# A nanobody against a Burkholderia VRR-NUC domain-containing protein

Target sequence: MKKLSTLEHEIEDRLVLGLARAGHLCLKFISPGFPGVPDRIVLTADGRVFFIECKAPNMPLRRTQPAVLGLLRKMGHRVEVIDTFAQVEQILAEVCA

Starting nanobody: DVQLVESGGGLVQAGGSLRVSCAASGRIIGIVQAGWFRQAPGKEREFVAAIRWSSGRTYYADSVKGRFTISRDSAKNTVYLQMNSLKPEDTAVYYCAAMILQPSPTTGEPQVVLYWGQGTQVTVSS

The two are predicted to dock like this:
Amino acid sequence: MKKLSTLEHEIEDRLVLGLARAGHLCLKFISPGFPGVPDRIVLTADGRVFFIECKAPNMPLRRTQPAVLGLLRKMGHRVEVIDTFAQVEQILAEVCA
Amino acid sequence: DVQLVESGGGLVQAGGSLRVSCAASGRIIGIVQAGWFRQAPGKEREFVAAIRWSSGRTYYADSVKGRFTISRDSAKNTVYLQMNSLKPEDTAVYYCAAMILQPSPTTGEPQVVLYWGQGTQVTVSS
Repeated sequence: MKKLSTLEHEIEDRLVLGLARAGHLCLKFISPGFPGVPDRIVLTADGRVFFIECKAPNMPLRRTQPAVLGLLRKMGHRVEVIDTFAQVEQILAEVCA
Repeated sequence: DVQLVESGGGLVQAGGSLRVSCAASGRIIGIVQAGWFRQAPGKEREFVAAIRWSSGRTYYADSVKGRFTISRDSAKNTVYLQMNSLKPEDTAVYYCAAMILQPSPTTGEPQVVLYWGQGTQVTVSS
């Protein structure tokens, strides 16, 4: 049985690689002094921007994350929280459609 | 190592116009998106406008649509906010924010970092 931290990295790696193969960037997102931002920002080849937080399967968001993700959504940004390989495949299919 | 510097704030009569600008400098591979937020005394910082750098696509809060126009000058790494038909409720400190593509200082890998300016005061008198 794989550890949850290993599964989280594998989910994130699959996302990053799949987006790169389709010509999109999935980069680390950093906000000094503003904790709880999503780990990843996706820049699509056609100019779309959205945010992704990768979690190990069934792991909850950290205490500050739900409020921050909600704020980003209220500002009109697409924000995804994913914890399965099936969700990665769905994002890849949607971005390439 | 990136700085955002706002300018152009001031005092203006209701119904008047003002243009604020924000110049980005430092280690910049590119700008992903830039925009403006504002904060009035005793209130939370609120979104005003944003521009996607590559496409020029713009986004506005409902409270400013039709009155404010965001634009950019890619050669100068500068974003502008033209504010027309100003109202006393537009009084606030206006903060520039930008999502900057730059190399990680530790690994060299590209990353996107959100920077904020120090703010410029806009005061609209009745």

The site on this VRR-NUC protein is largely hydrophobic: strands carrying L27 to I30, I41, L43 and V49, a loop at S31 and P32, and a helix bearing M75. The nanobody's CDR3 lies along the first of these strands, hydrogen-bonding backbone to backbone.

All structures and binding changes here are computed, and none is confirmed by measurement. Numbering is sequential along each chain, with no antibody scheme. Each candidate alters the incumbent, the best binder so far.

## The CDR3 strand and CDR2

Problem: Give me a call on Y to I at position 59 with P to L at 110: keep, cut, or indifferent?

Solution: Keep both; predicted binding improves. In CDR2, Y59 has no lasting contact, whereas I59 meets the target's M75. In CDR3, leucine touches the target's L27 as proline did. Framework F37 also gains the target's L71. Added hydrophobic contact may explain the gain, but neither replacement is isolated.

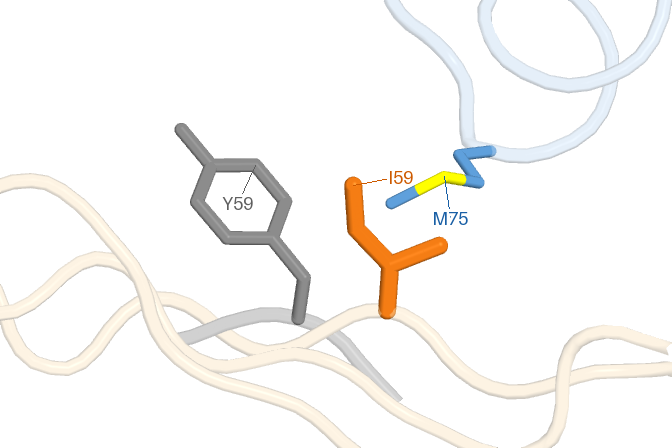
Y to I at 59 beside the target's M75, with the old side chain gray, the new one orange and target residues blue. Only one of the repeated predictions is pictured each time, with dashes for its possible hydrogen bonds; the text goes by what most predictions agree on, which may be fewer bonds.

Problem: Rate L to K at position 110: helps, hurts, or neutral?

Solution: It hurts predicted binding badly, leaving no reliable complex. L110 rests against the target's L27, and a charged lysine probably suits that greasy neighbour poorly.

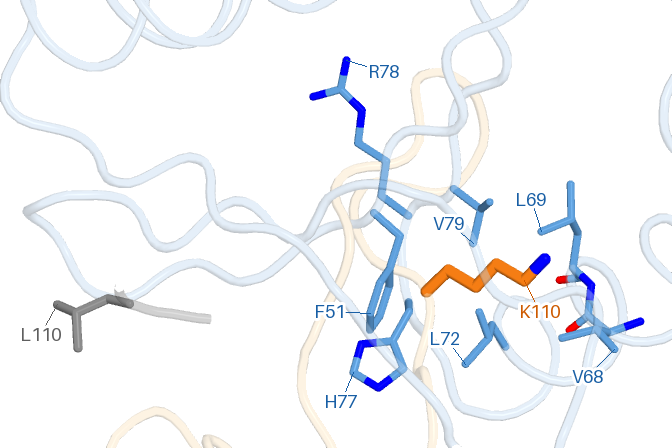
L to K at 110, overlaid on the incumbent's pose, with target residues including F51, L72 and H77.

Problem: Is binding gained or reduced with R to S at position 52 and Q to K at 111?

Solution: Reduced, in the prediction. The short serine loses arginine's contact with the target's V49. K111 retains the target's I30 but loses its K28, perhaps through repulsion between like charges. Either replacement could be responsible.

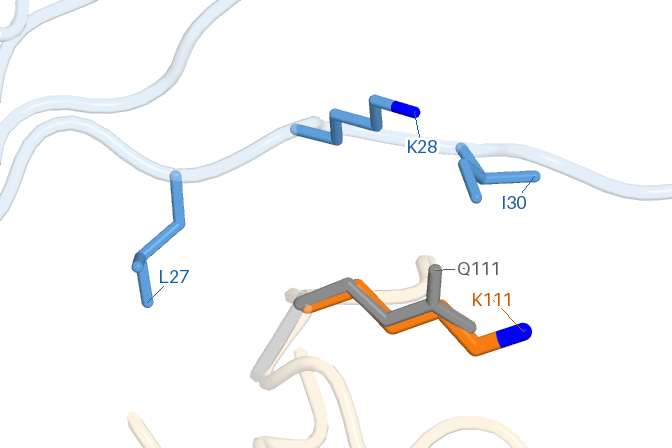
Q to K at 111 with the target's L27, K28 and I30.

Problem: True or false: a candidate with L to F at position 114 would outperform the incumbent.

Solution: False; the two are predicted to roughly tie, and leucine stays. The ring preserves contact with the target's F29 and S31 and the backbone bond to I30, and adds F34. Meanwhile the binder's V32 loses the target's L43, possibly offsetting that addition.

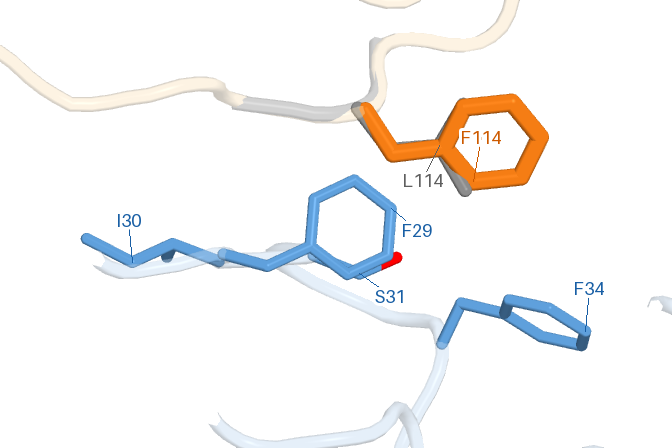
L to F at 114 with the target's F29, I30, S31 and F34.

Problem: Do L to N at position 101, V to K at 112 and L to V at 114 give better affinity?

Solution: No, far poorer predicted affinity, with no dependable placement. In the incumbent, L101 grazes the target's L27, V112 sits against its F29 and I41, and L114 covers its F29 and S31. Burying a charge at 112 is a plausible culprit, though all three replacements remove hydrophobic character.

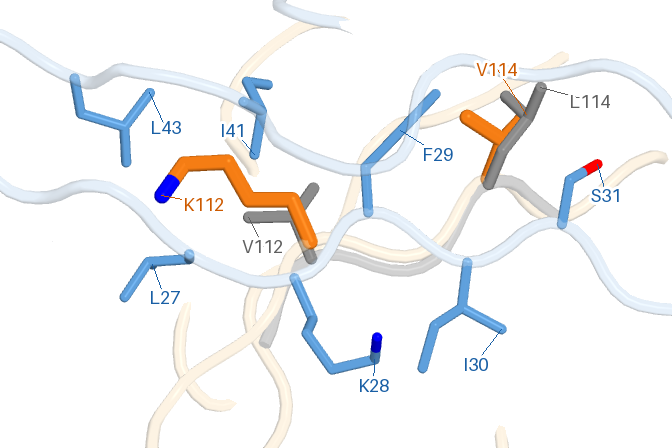
V to K at 112 and L to V at 114, overlaid on the incumbent's pose, near the target's F29, I30 and I41.

Problem: Is complex formation favoured or disfavoured by V to P at position 112?

Solution: Strongly disfavoured in the model, which finds no convincing arrangement. V112 forms backbone hydrogen bonds with the target's K28 and I30. Proline lacks an amide hydrogen and fits strands poorly, so it probably breaks this pairing.

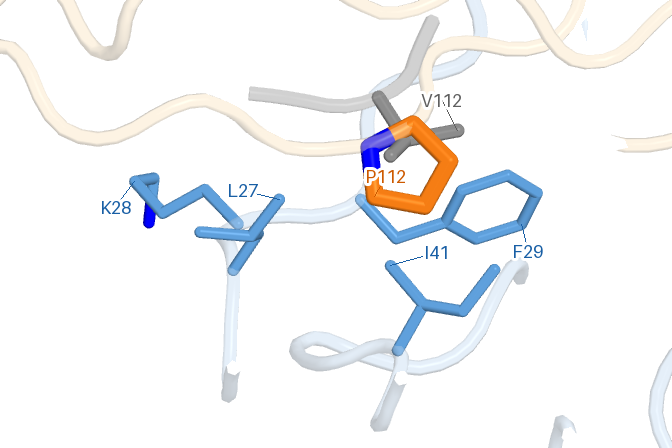
V to P at 112, overlaid on the incumbent's pose, with the target's L27, K28, F29 and I41.

Problem: What is your call on R to P at position 52 with I to E at 59: keep, cut, or indifferent?

Solution: Indifferent; predicted binding is about flat, so the incumbent stands. P52 gives up the target's V49 and E59 gives up its M75. The contacts do not explain why these losses cost so little.

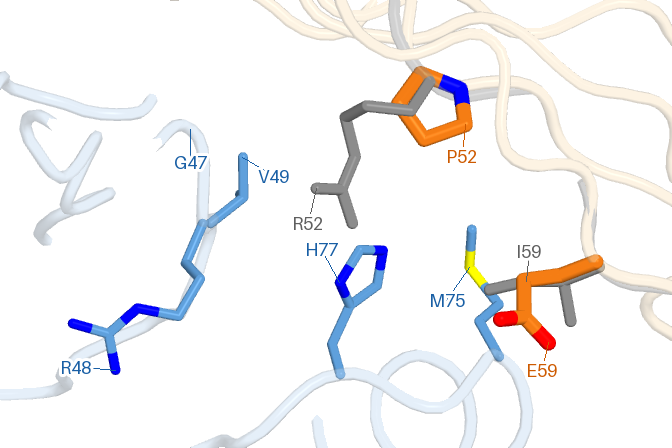
R to P at 52 and I to E at 59 near the target's V49, M75 and H77.

Problem: Rate R to M at position 52, P to A at 103 and L to F at 114 together: helps, hurts, or neutral?

Solution: The set helps predicted binding, and all three carry forward. M52 meets the target's V49 as arginine did, but without a charge, which may suit valine better. Position 103 in CDR3 has no lasting contact either way, and F114 keeps leucine's partners. This candidate cannot apportion the credit.

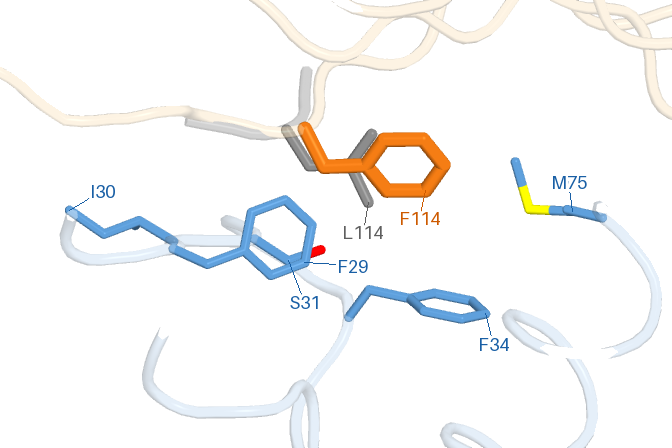
L to F at 114 with the target's F29, I30, S31, F34 and M75.

## CDR1 and its neighbours

Problem: Is binding gained or reduced with V to L at position 32?

Solution: Predicted binding is reduced. The binder's V32 only brushes the target's L43 and V49. Leucine engages L43 properly, and F114 gains a backbone hydrogen bond to the target's S31, but M52 loses the target's V49. The larger side chain may crowd its neighbour.

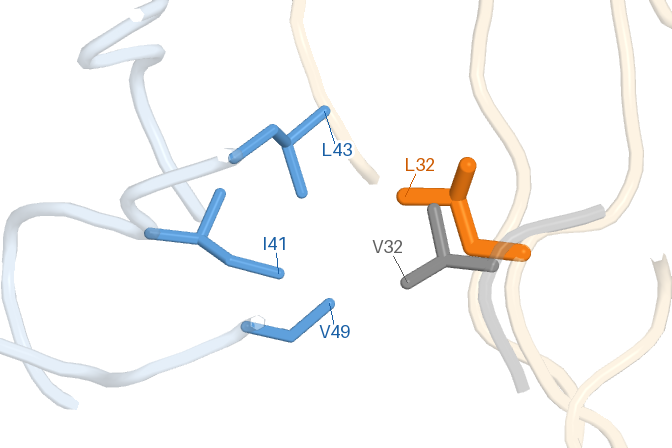
V to L at 32 with the target's I41, L43 and V49.

Problem: True or false: V to W at position 32 with Q to A at 33 would outperform the incumbent.

Solution: False; it is expected to underperform by far, and no credible complex emerges. Tryptophan may overfill valine's space, while alanine cannot supply Q33's hydrogen bond to the target's H77. The two effects are not separable.

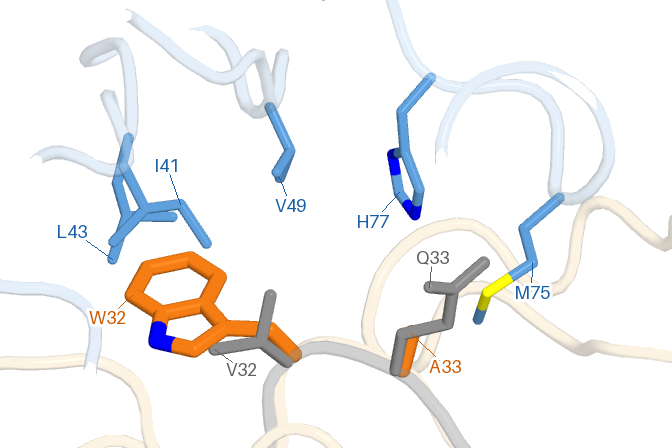
V to W at 32 and Q to A at 33, overlaid on the incumbent's pose, near the target's L43, V49 and H77.

Problem: Do Q to M at position 33, I to W at 59 and V to I at 112 give better affinity?

Solution: No, much poorer computed affinity, without a trustworthy binding geometry. Methionine cannot reproduce glutamine's bond to the target's H77. The other replacements add bulk where I59 meets the target's M75 and V112 meets its F29 and I41. Any of these could contribute.

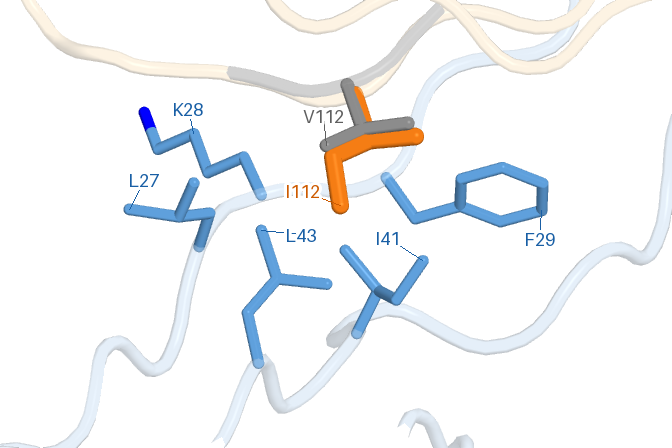
V to I at 112, overlaid on the incumbent's pose, with target residues including F29, I41 and L43.

## CDR3 side chains and the CDR2 rim

Problem: Is complex formation favoured or disfavoured by F to L at position 114?

Solution: Disfavoured, by prediction. Both residues touch the target's F29 and S31 and bond to its I30 backbone, so the ring may simply fill the space better. Since the earlier comparison tied, phenylalanine's advantage appears to depend on the surrounding sequence.

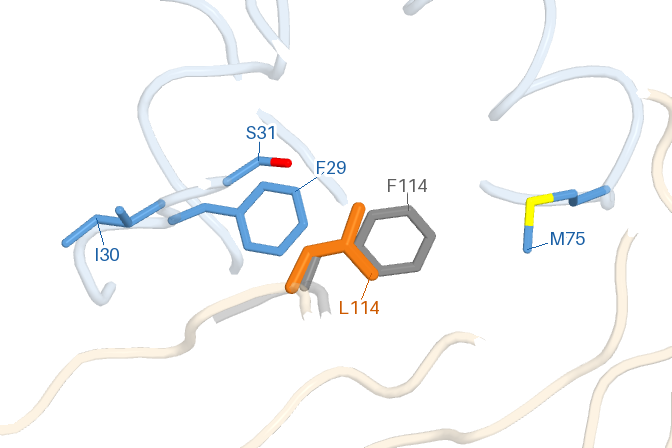
F to L at 114 with the target's F29, I30, S31 and M75.

Problem: Keep, cut, or indifferent: L to I at position 110, Q to W at 111 and F to Q at 114?

Solution: Cut; predicted binding worsens sharply. I110 only skims the target's L27, while W111 adds the target's K28 to its I30 contact. Q114 keeps the same partners but sets a polar amide against the target's F29. Poorer hydrophobic fit at 110 or 114 is plausible, though unproven.

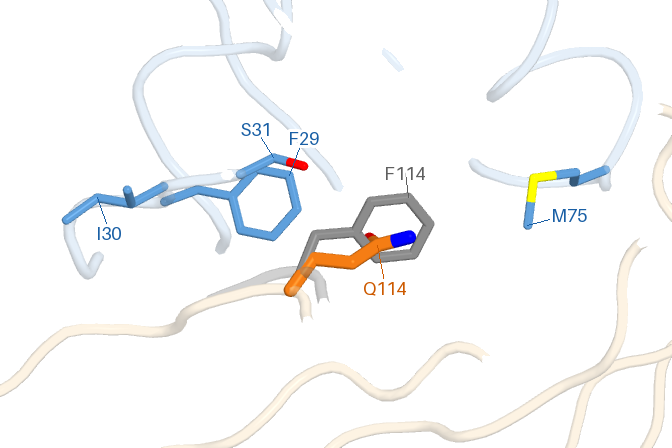
F to Q at 114 with the target's F29, I30, S31 and M75.

Problem: Rate M to P at position 52: helps, hurts, or neutral?

Solution: It hurts predicted binding. Proline loses methionine's contact with the target's V49. Proline was tolerated in place of arginine, alongside another replacement, which suggests that reaching V49 pays mainly with an uncharged side chain.

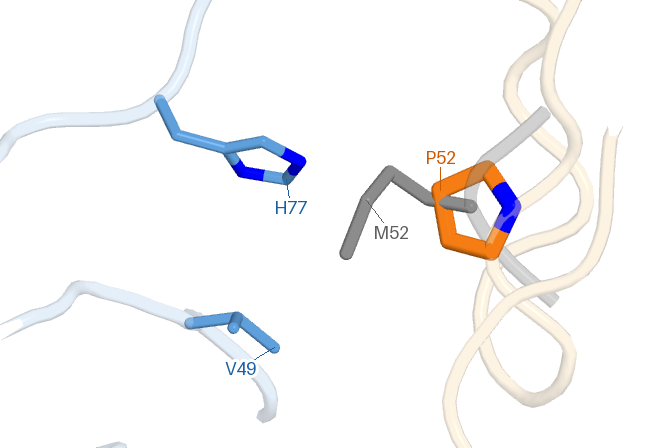
M to P at 52 with the target's V49 and H77.

Problem: Is binding gained or reduced with R to S at position 57?

Solution: Gained, in the model, and serine carries forward. Neither residue at this CDR2 position holds a target contact, but the binder's Q33 acquires a hydrogen bond to the target's M75 backbone. The benefit seems indirect: removing a long, charged side chain may let the surfaces settle together.

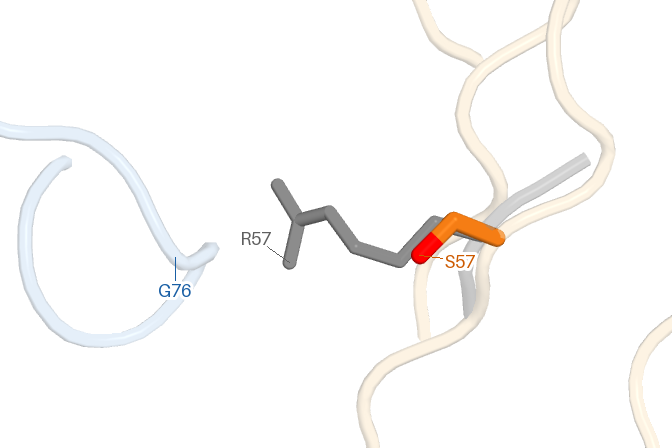
R to S at 57 near the target's G76.

Problem: True or false: I to T at position 28, S to R at 57 and F to L at 114 would outperform the incumbent.

Solution: False; the candidate is predicted to underperform. Binder positions 28 (CDR1) and 57 make no lasting contact before or after. L114 lacks the ring's contacts with the target's F34 and M75. The binder's Q33 loses its bond to the target's M75 and its close fit against H77, and framework F47 loses the target's K74. The results for 57 and 114 alone fit this decline; T28's role is unknown.

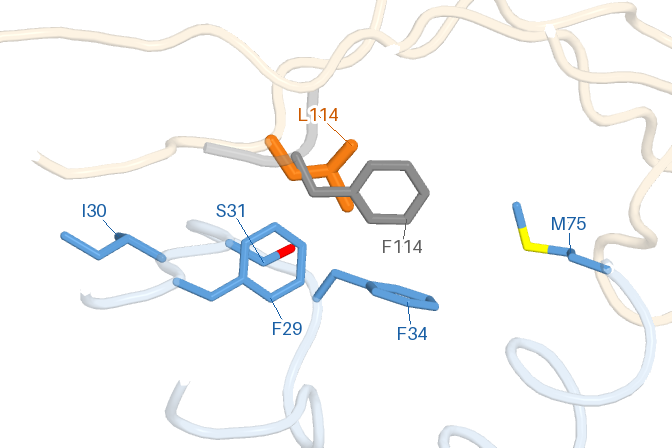
F to L at 114 with the target's F29, I30, S31, F34 and M75.

## What the target wants

The best design carries M52, S57, I59, A103, L110 and F114 as replacements. It is predicted to bind far better than the starting nanobody, with moderate confidence in the modelled interface.

Final nanobody: DVQLVESGGGLVQAGGSLRVSCAASGRIIGIVQAGWFRQAPGKEREFVAAIMWSSGSTIYADSVKGRFTISRDSAKNTVYLQMNSLKPEDTAVYYCAAMILQASPTTGELQVVFYWGQGTQVTVSS

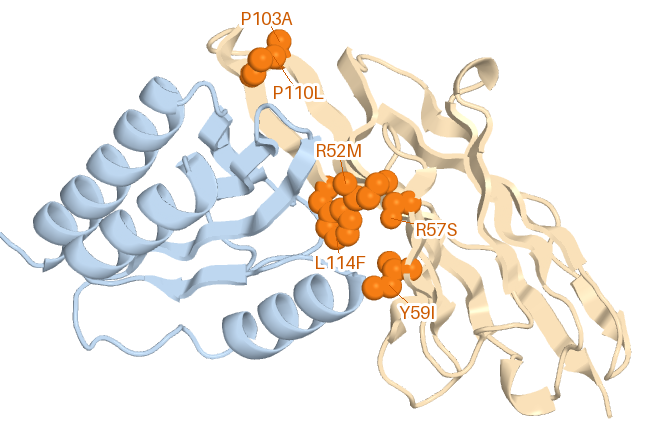
The whole final complex, target pale blue and binder pale orange, with side chains that differ from the start as orange spheres.

The predictions favour a CDR3 strand paired with the target's K28 and I30 through the backbones of V112 and F114. They favour hydrophobic side chains along it: leucine at 110 against the target's L27, valine at 112 against F29 and I41, and phenylalanine at 114 among F29, F34 and M75.

Elsewhere, they favour a compact valine at 32 and methionine at 52 by the target's V49, and a small serine at 57. Glutamine at 33 supplies hydrogen bonds to the target's H77 and M75, although it is never tested alone. The binder's F37, F47 and I59 cover the target's helix around M75, with I59 apparently replaceable.

The predictions argue against lysine at 110, proline at 52 or 112, extra bulk at 32 and arginine at 57. Throughout, they favour a good fit with neighbouring residues over added contact for its own sake.